# Shaping a minibinder against the flagellar protein FlbD

The target, bacterial FlbD: MILLTRINGEAFALNPDLIERVEETPDTHITLVDGKHLMVTESLNDVIDAIRRDRATVLALASEVADEVIAADDPEDPNVVPLTTRR

The starting binder, 67 residues long: MSEFEPLRFTLGDYEILVEADEDESDAFYNLVAYVTRGGETTRFLLIVSKDADFEEIKEAVIKMIRS

Here is the predicted structure of the unmutated complex.
């Protein structure tokens, strides 16, 4: 979930998977998958960064869980380097 | 009638009510969260998929409280 603020000042939470597109003309306009439009105070770059951070957090967490599973459940090779050592 | 059953739960000192907003959508739920602590109530919108579970809604409320 990402946090945004409507033009009227009301904060809201949005599942980014429901976003069809985001435009800045000049106000930031989010089009949802049902065609609904939301106007937000965040810039286009801020919205993109929020989506990227949400996705990166999910991917980083999944990568850490995978490394823990591999390290704990690795009968193959003790030389397998956990991804967490790659900073 | 009602497509989304209202949810009531607590998070520490916060009392939460989540119910459907007046807007309708075929693709997702427009929900309103009323978050009450110490007699003050804050209102914010949640836009979630129709298959969202309680954990997704709870995490959204937690994020809003932390912001």
């Amino acid at each position: 979930m990402i946090l945004l603020t409507r033009i009227n000042g009301e904060a809201f939470a949005l599942n980014p998977d429901l976003i069809e597109r985001v435009e800045e003309t000049p106000d930031t306009h989010i089009t949802l998958v049902d065609g609904k439009h939301l106007m937000v105070t965040e810039s286009l770059n801020d919205v993109i960064d929020a989506i990227r951070r949400d996705r990166a957090t999910v991917l980083a967490l999944a990568s850490e869980v995978a490394d823990e599973v591999i390290a704990a459940d690795d009968p193959e090779d003790p030389n397998v380097v956990p991804l967490t050592t790659r900073r | 009638m009602s497509e989304f059953e209202p949810l009531r739960f607590t998070l520490g000192d916060y009392e939460i009510l989540v119910e459907a907003d007046e807007d309708e959508s075929d693709a997702f739920y427009n929900l309103v969260a009323y978050v009450t602590r110490g007699g003050e109530t804050t209102r914010f919108l949640l836009i979630v998929s129709k298959d969202a579970d309680f954990e997704e809604i709870k995490e959204a409320v937690i994020k809003m409280i932390r912001s």

The site centers on a target strand running from E10 to L14. Binder strand 4 pairs with it through backbone hydrogen bonds, and binder R43 forms a salt bridge with target E10. On one side, a binder loop meets target L18, L32, D34 and K36. On the other, binder helix 1 lies against target M1 and L3.

All structures here are computed, and each effect reflects a model's assessment of the interface rather than a measurement. Every mutant is made from the working design, the best one so far, and compared with it.

## The loop and the helix surface

The first mutant is F28→Y. Binder F28 sits in the loop, resting against target L18, L32 and D34. The result is a predicted gain, and Y28 enters the working design. Tyrosine keeps the ring's packing and adds a hydrogen bond to target D34, so it probably suits a patch where leucines adjoin an acidic group.

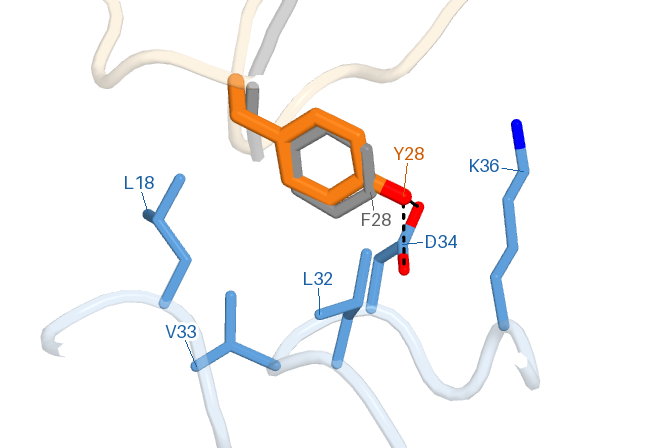
F28→Y beside target L18, L32 and D34, with the old side chain gray, the new one orange and target residues blue. Here and below, any dashes link polar atoms that lie close in one sampled model; the text follows the consensus of the predictions, so the two can differ.

E55→R reverses the charge at a helix position with no stable target contact. The mutant scores level with the working design and is not kept. Arginine finds no partner either, which likely explains the indifference.

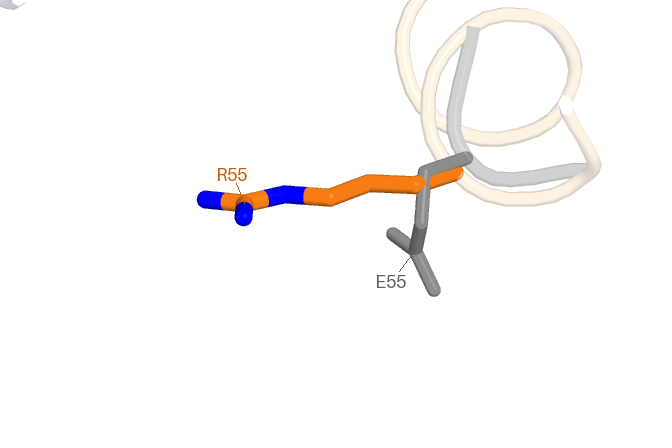
E55→R, with no target residue near enough to draw.

In the loop, E24→L replaces a glutamate that only grazes target K36. The prediction is essentially unchanged, and E24 stays. Leucine forms a backbone hydrogen bond to target K36, an interaction that makes no use of its hydrophobic side chain.

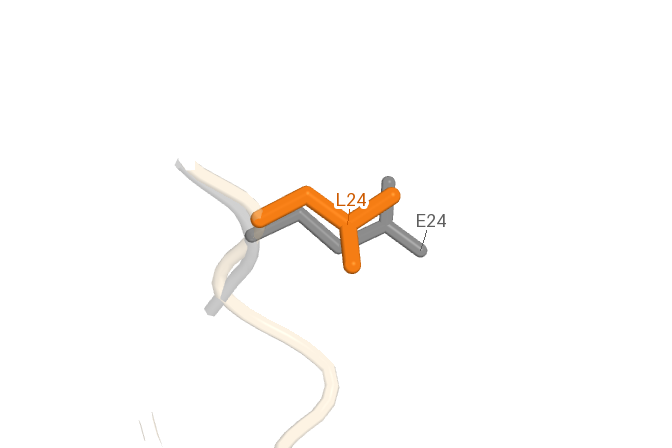
E24→L, with no target residue within drawing range.

The next mutant combines S25→T with Y28→F. Both original residues hydrogen-bond to target D34, and Y28 also covers target L18 and L32. A large predicted loss follows. Both bonds disappear and binder I47 shifts from target L32 to L38, although F28 still packs and binder N30 gains a bond to target K36. Reverting Y28 alone would merely restore the starting design, so threonine probably adds a cost of its own.

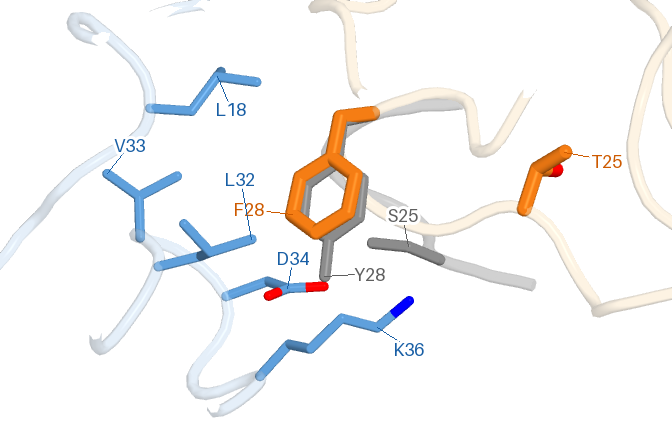
S25→T and Y28→F near target L18, L32, D34 and K36.

## The strand and its two flanks

On strand 4, F44→Y adds a hydroxyl to a ring that brushes target A11. This makes no appreciable difference, so F44 remains. Y44 has no lasting target contact, suggesting that the hydroxyl lacks a partner, while binder M64 picks up packing on target A13.

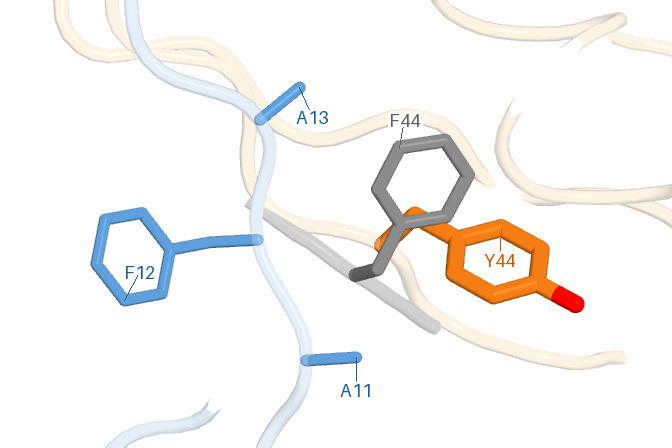
F44→Y alongside target A11, F12 and A13.

Y28→S removes the loop ring that lies on target L18 and L32 and bonds to D34. The mutant scores below the working design. Serine hydrogen-bonds to target D34 and K36 and still touches L18, but no longer reaches L32. Polar bonds apparently cannot replace the ring's packing, even with new contacts from binder N30, I47 and M64.

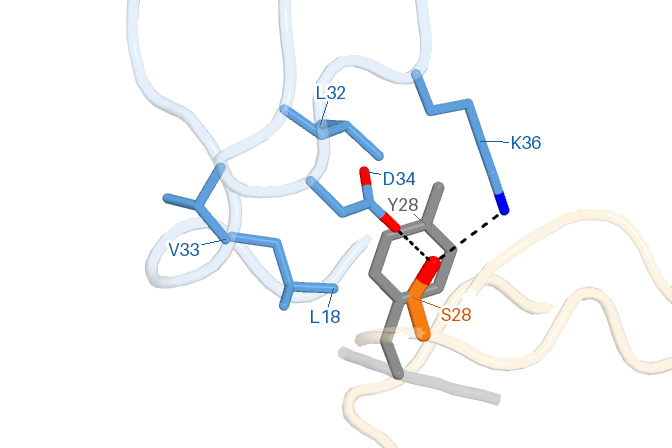
Y28→S facing target L18, L32, D34 and K36.

E59→D shortens a helix side chain that has no steady hold on the target. The outcome is neutral, and the change is dropped. Aspartate keeps the charge and also stays out of contact, so the interface probably senses little difference.

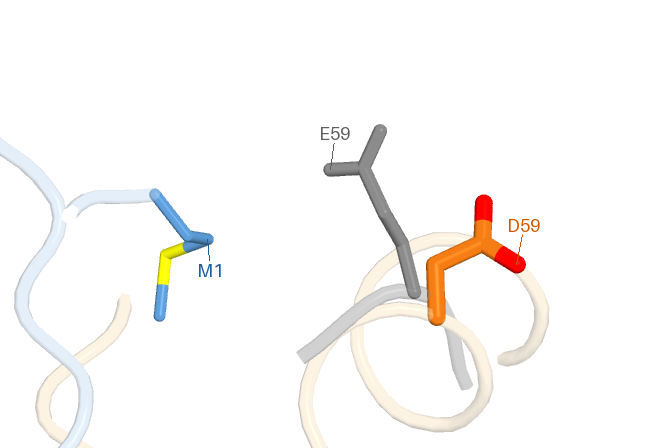
E59→D with target M1 nearby.

S25→H and M64→D alter both flanks together. Loop residue S25 bonds to target D34, while helix residue M64, well packed in the starting model, only skims target L3 in the working design. The pair brings a predicted loss. H25 retains the bond, D64 still skims L3, and binder F44 gains packing on target L3, F12 and A13. These contacts do not explain the loss, though a charge beside a nonpolar patch may be costly.

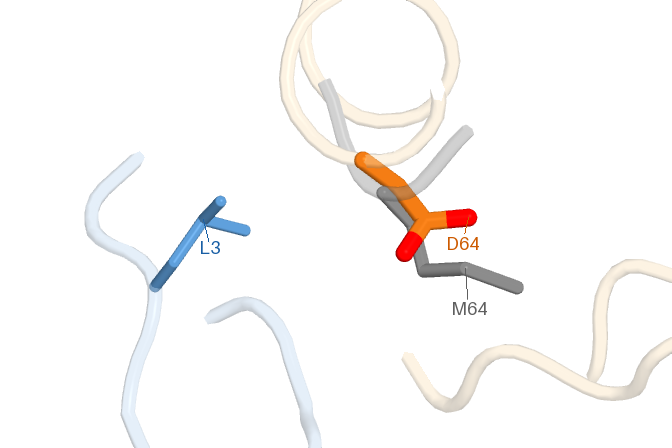
M64→D next to target L3.

Within the helix, E56→Q accompanies A60→K. Both old residues lie against target M1, and E56 also hydrogen-bonds to target N15. This mutant scores far below the working design. The model cannot place the binder reliably, so there are no new contacts to read. Lysine may crowd the space that alanine fits, or the glutamate's charge may matter.

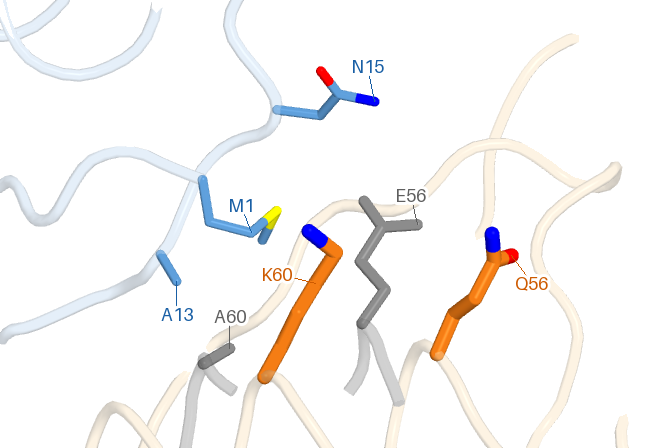
E56→Q and A60→K near target M1, A13 and N15.

## Around target K36 and the amino terminus

D23→E lengthens the loop residue that forms a salt bridge with target K36, while Y28→F removes the hydroxyl bonded to target D34. Together they give a predicted loss. F28 keeps its packing without the bond, and E23 loses steady contact despite retaining the charge. The missing hydroxyl could account for the outcome, leaving the cost of the broken bridge uncertain.

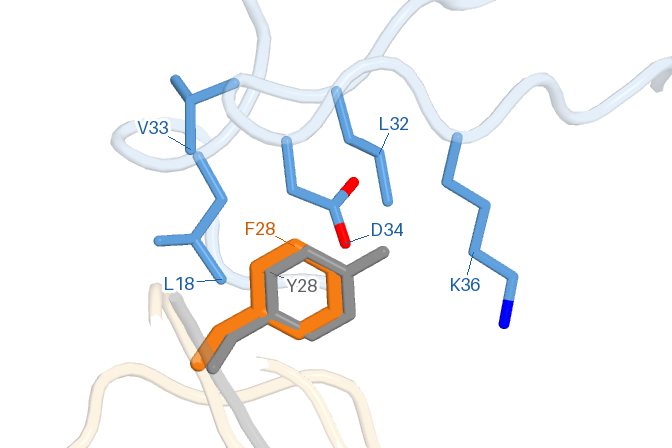
Y28→F against target L18, L32 and D34.

K63→M changes a helix lysine that touches target L3 and hydrogen-bonds to the backbone of target M1. The two designs score about alike, and K63 is retained. Methionine lies against target M1 and I2 instead, plausibly an even exchange of a polar bond for nonpolar contact.

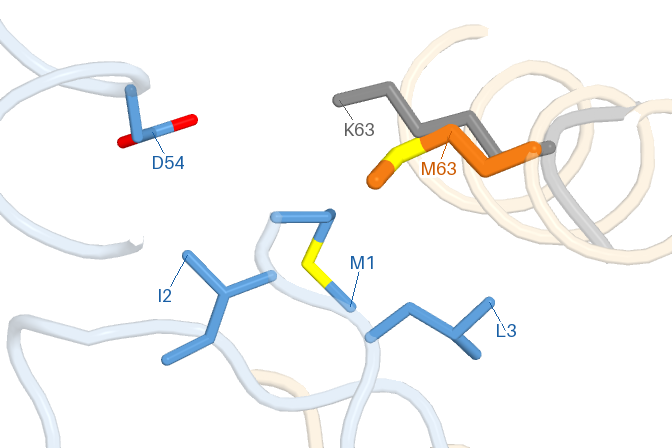
K63→M among target M1, I2, L3 and D54.

Back in the loop, D23→Q and Y28→N replace the salt-bridge partner of target K36 and the ring over target L18, L32 and D34. The predicted loss is large. Q23 hardly reaches K36, and N28 holds only L18. Weakening both attachments probably outweighs the packing that binder I47 and M64 gain elsewhere.

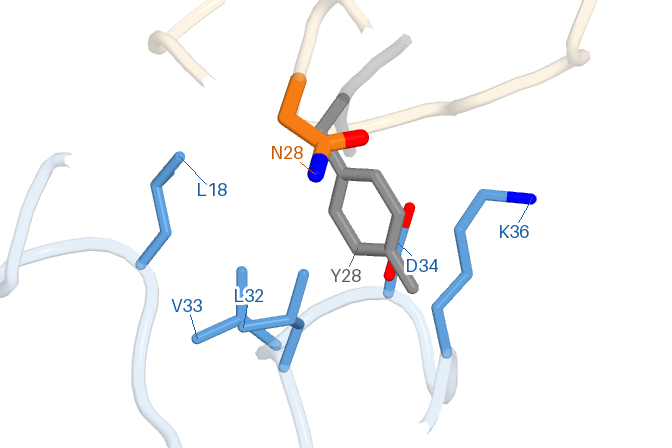
Y28→N beside target L18, L32 and D34.

## The hydrophobic surface between loop and strand

Y28→H is paired with I47→Y. Y28 spans target L18, L32 and D34, while I47, on strand 4, nestles against target F12, L14 and L32. The mutant falls below the working design. Histidine keeps the bond to target D34, and Y47 preserves the backbone pairing while reaching target K36 and L38. Neither now covers target L32, a possible cause that cannot be assigned to one change.

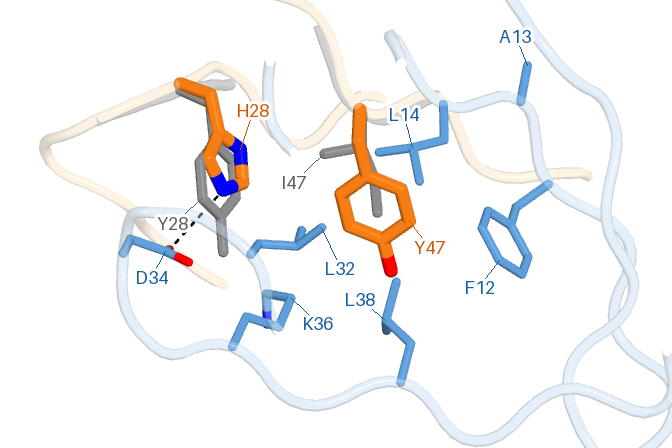
Y28→H and I47→Y with target F12, L14, L32, D34, K36 and L38.

D23→V and Y28→E replace the aspartate paired with target K36 and the tyrosine bonded to target D34. The model predicts a large loss. Valine makes no stable contact, E28 puts a negative charge near D34, and neither E28 nor binder I47 packs against target L32. Repulsion, a missing salt bridge and poorer hydrophobic cover may all contribute.

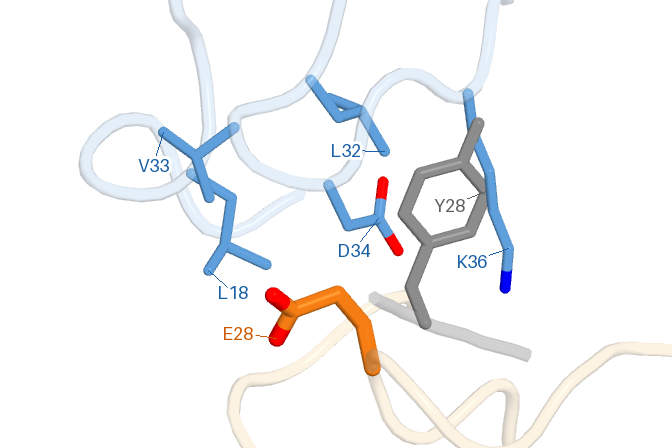
Y28→E near target L18, L32 and D34.

## The patches at target V33 and L3

A27→L in the loop comes with M64→L in the helix. A27 makes only glancing contact with target L18, V33 and D34, as M64 does with target L3. This mutant scores above the working design, and both leucines are carried forward. L27 settles on target V33 and D34, and L64 on target L3, A11, F12 and A13. Binder Y28, F44 and I47 also gain packing, although K63 loses its bond to target M1. Fuller nonpolar contact is the likely benefit, with each leucine's share unknown.

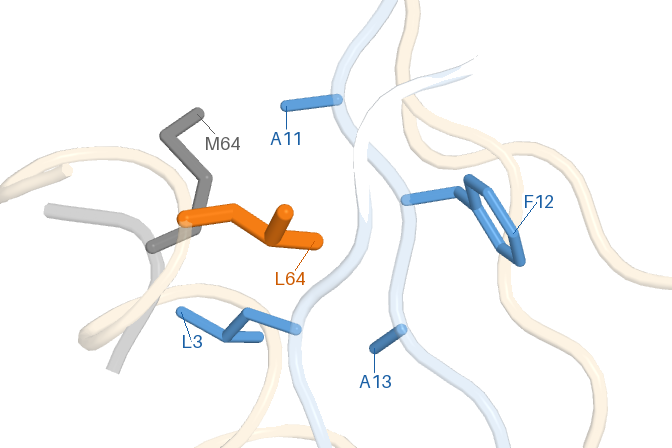
M64→L facing target L3, A11, F12 and A13.

S25→T and S49→N change two loop serines, the first bonded to target D34 and the second lightly touching target N15 and L18. A predicted loss results. N49 remains peripheral, T25 gives up the bond, and binder D23 and E24 lose their salt bridge and backbone bond to target K36. Both mutants containing T25 lack its bond to D34, hinting that a branched side chain disturbs this loop, though neither tests it alone.

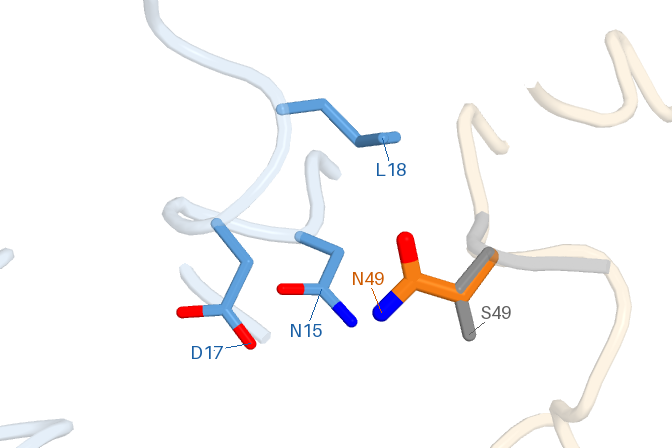
S49→N near target N15, D17 and L18.

L27→Q and L64→M replace the leucine on target V33 and D34 and the leucine on target L3 and A11 through A13. The combination scores below the working design. Q27 keeps its packing and bonds to the backbone of target V33, but M64 misses A13. Among other shifts, binder Y28 and F44 lose packing while K63 regains its bond. The leucines seem to provide a fit that these hydrogen bonds do not make up for.

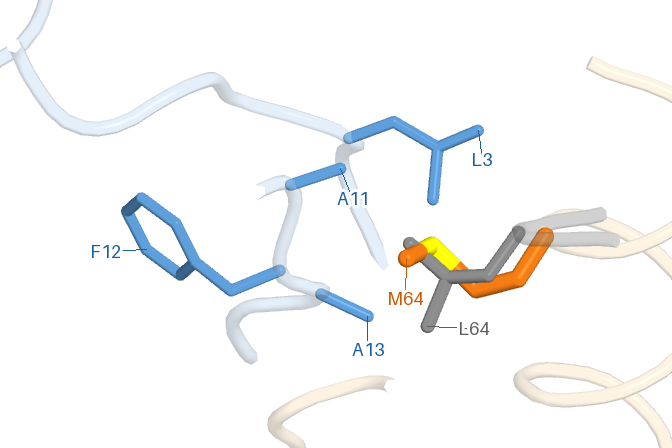
L64→M beside target L3, A11, F12 and A13.

## The paired backbones

L45→G is combined with D53→S. On strand 4, L45 leans on target F12 and pairs with the backbone of target A13, while loop residue D53 has no regular target contact. The outcome is a predicted gain, and both changes are kept. G45 gives up side-chain packing but bonds to the backbones of both target A11 and A13. S53 stays out of contact, and binder Y28 leaves target V33. Glycine may let the strands pair more closely, although an indirect effect of S53 cannot be excluded.

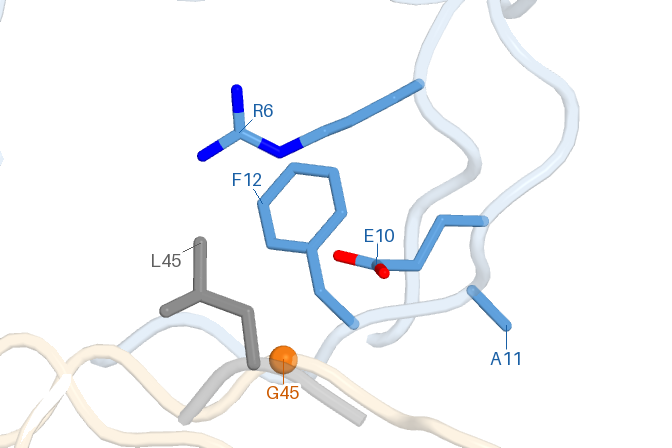
L45→G alongside target R6, E10, A11 and F12.

## What FlbD wants from a binder

The best design carries A27→L, F28→Y, L45→G, D53→S and M64→L. It scores far above the start, and its interface is predicted with confidence.

Its sequence: MSEFEPLRFTLGDYEILVEADEDESDLYYNLVAYVTRGGETTRFGLIVSKDASFEEIKEAVIKLIRS

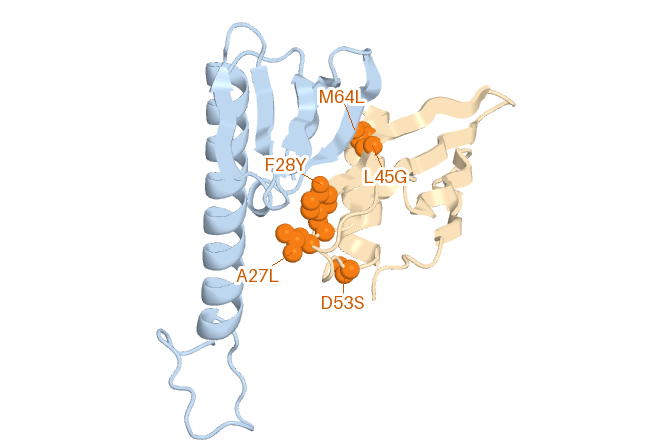
The whole final complex, with the target pale blue, the binder pale orange and side chains that differ from the start as orange spheres.

The predictions favor a binder strand that pairs with target A11, A13 and N15 through positions 45 and 47. Glycine serves at 45, at least alongside S53, while isoleucine at 47 covers target F12, L14, L32 and L38. Binder R43 supplies a salt bridge to target E10, though its importance is untested.

In the loop, the clearest preference is tyrosine at 28, with a ring for target L18 and L32 and a hydroxyl for D34. Evidence from combined changes also supports a short acid at 23 for target K36, serine at 25 for target D34, and leucines at 27 and 64 for the patches around target V33 and L3. The changes tried at binder 24, 44, 55, 59 and 63 make little difference.

The predictions disfavor removing the ring or hydroxyl at 28. With less certainty about individual causes, they also argue against threonine at 25, tyrosine at 47, an acid at 28 or 64, and the combination of Q56 and K60 beside the target's amino terminus.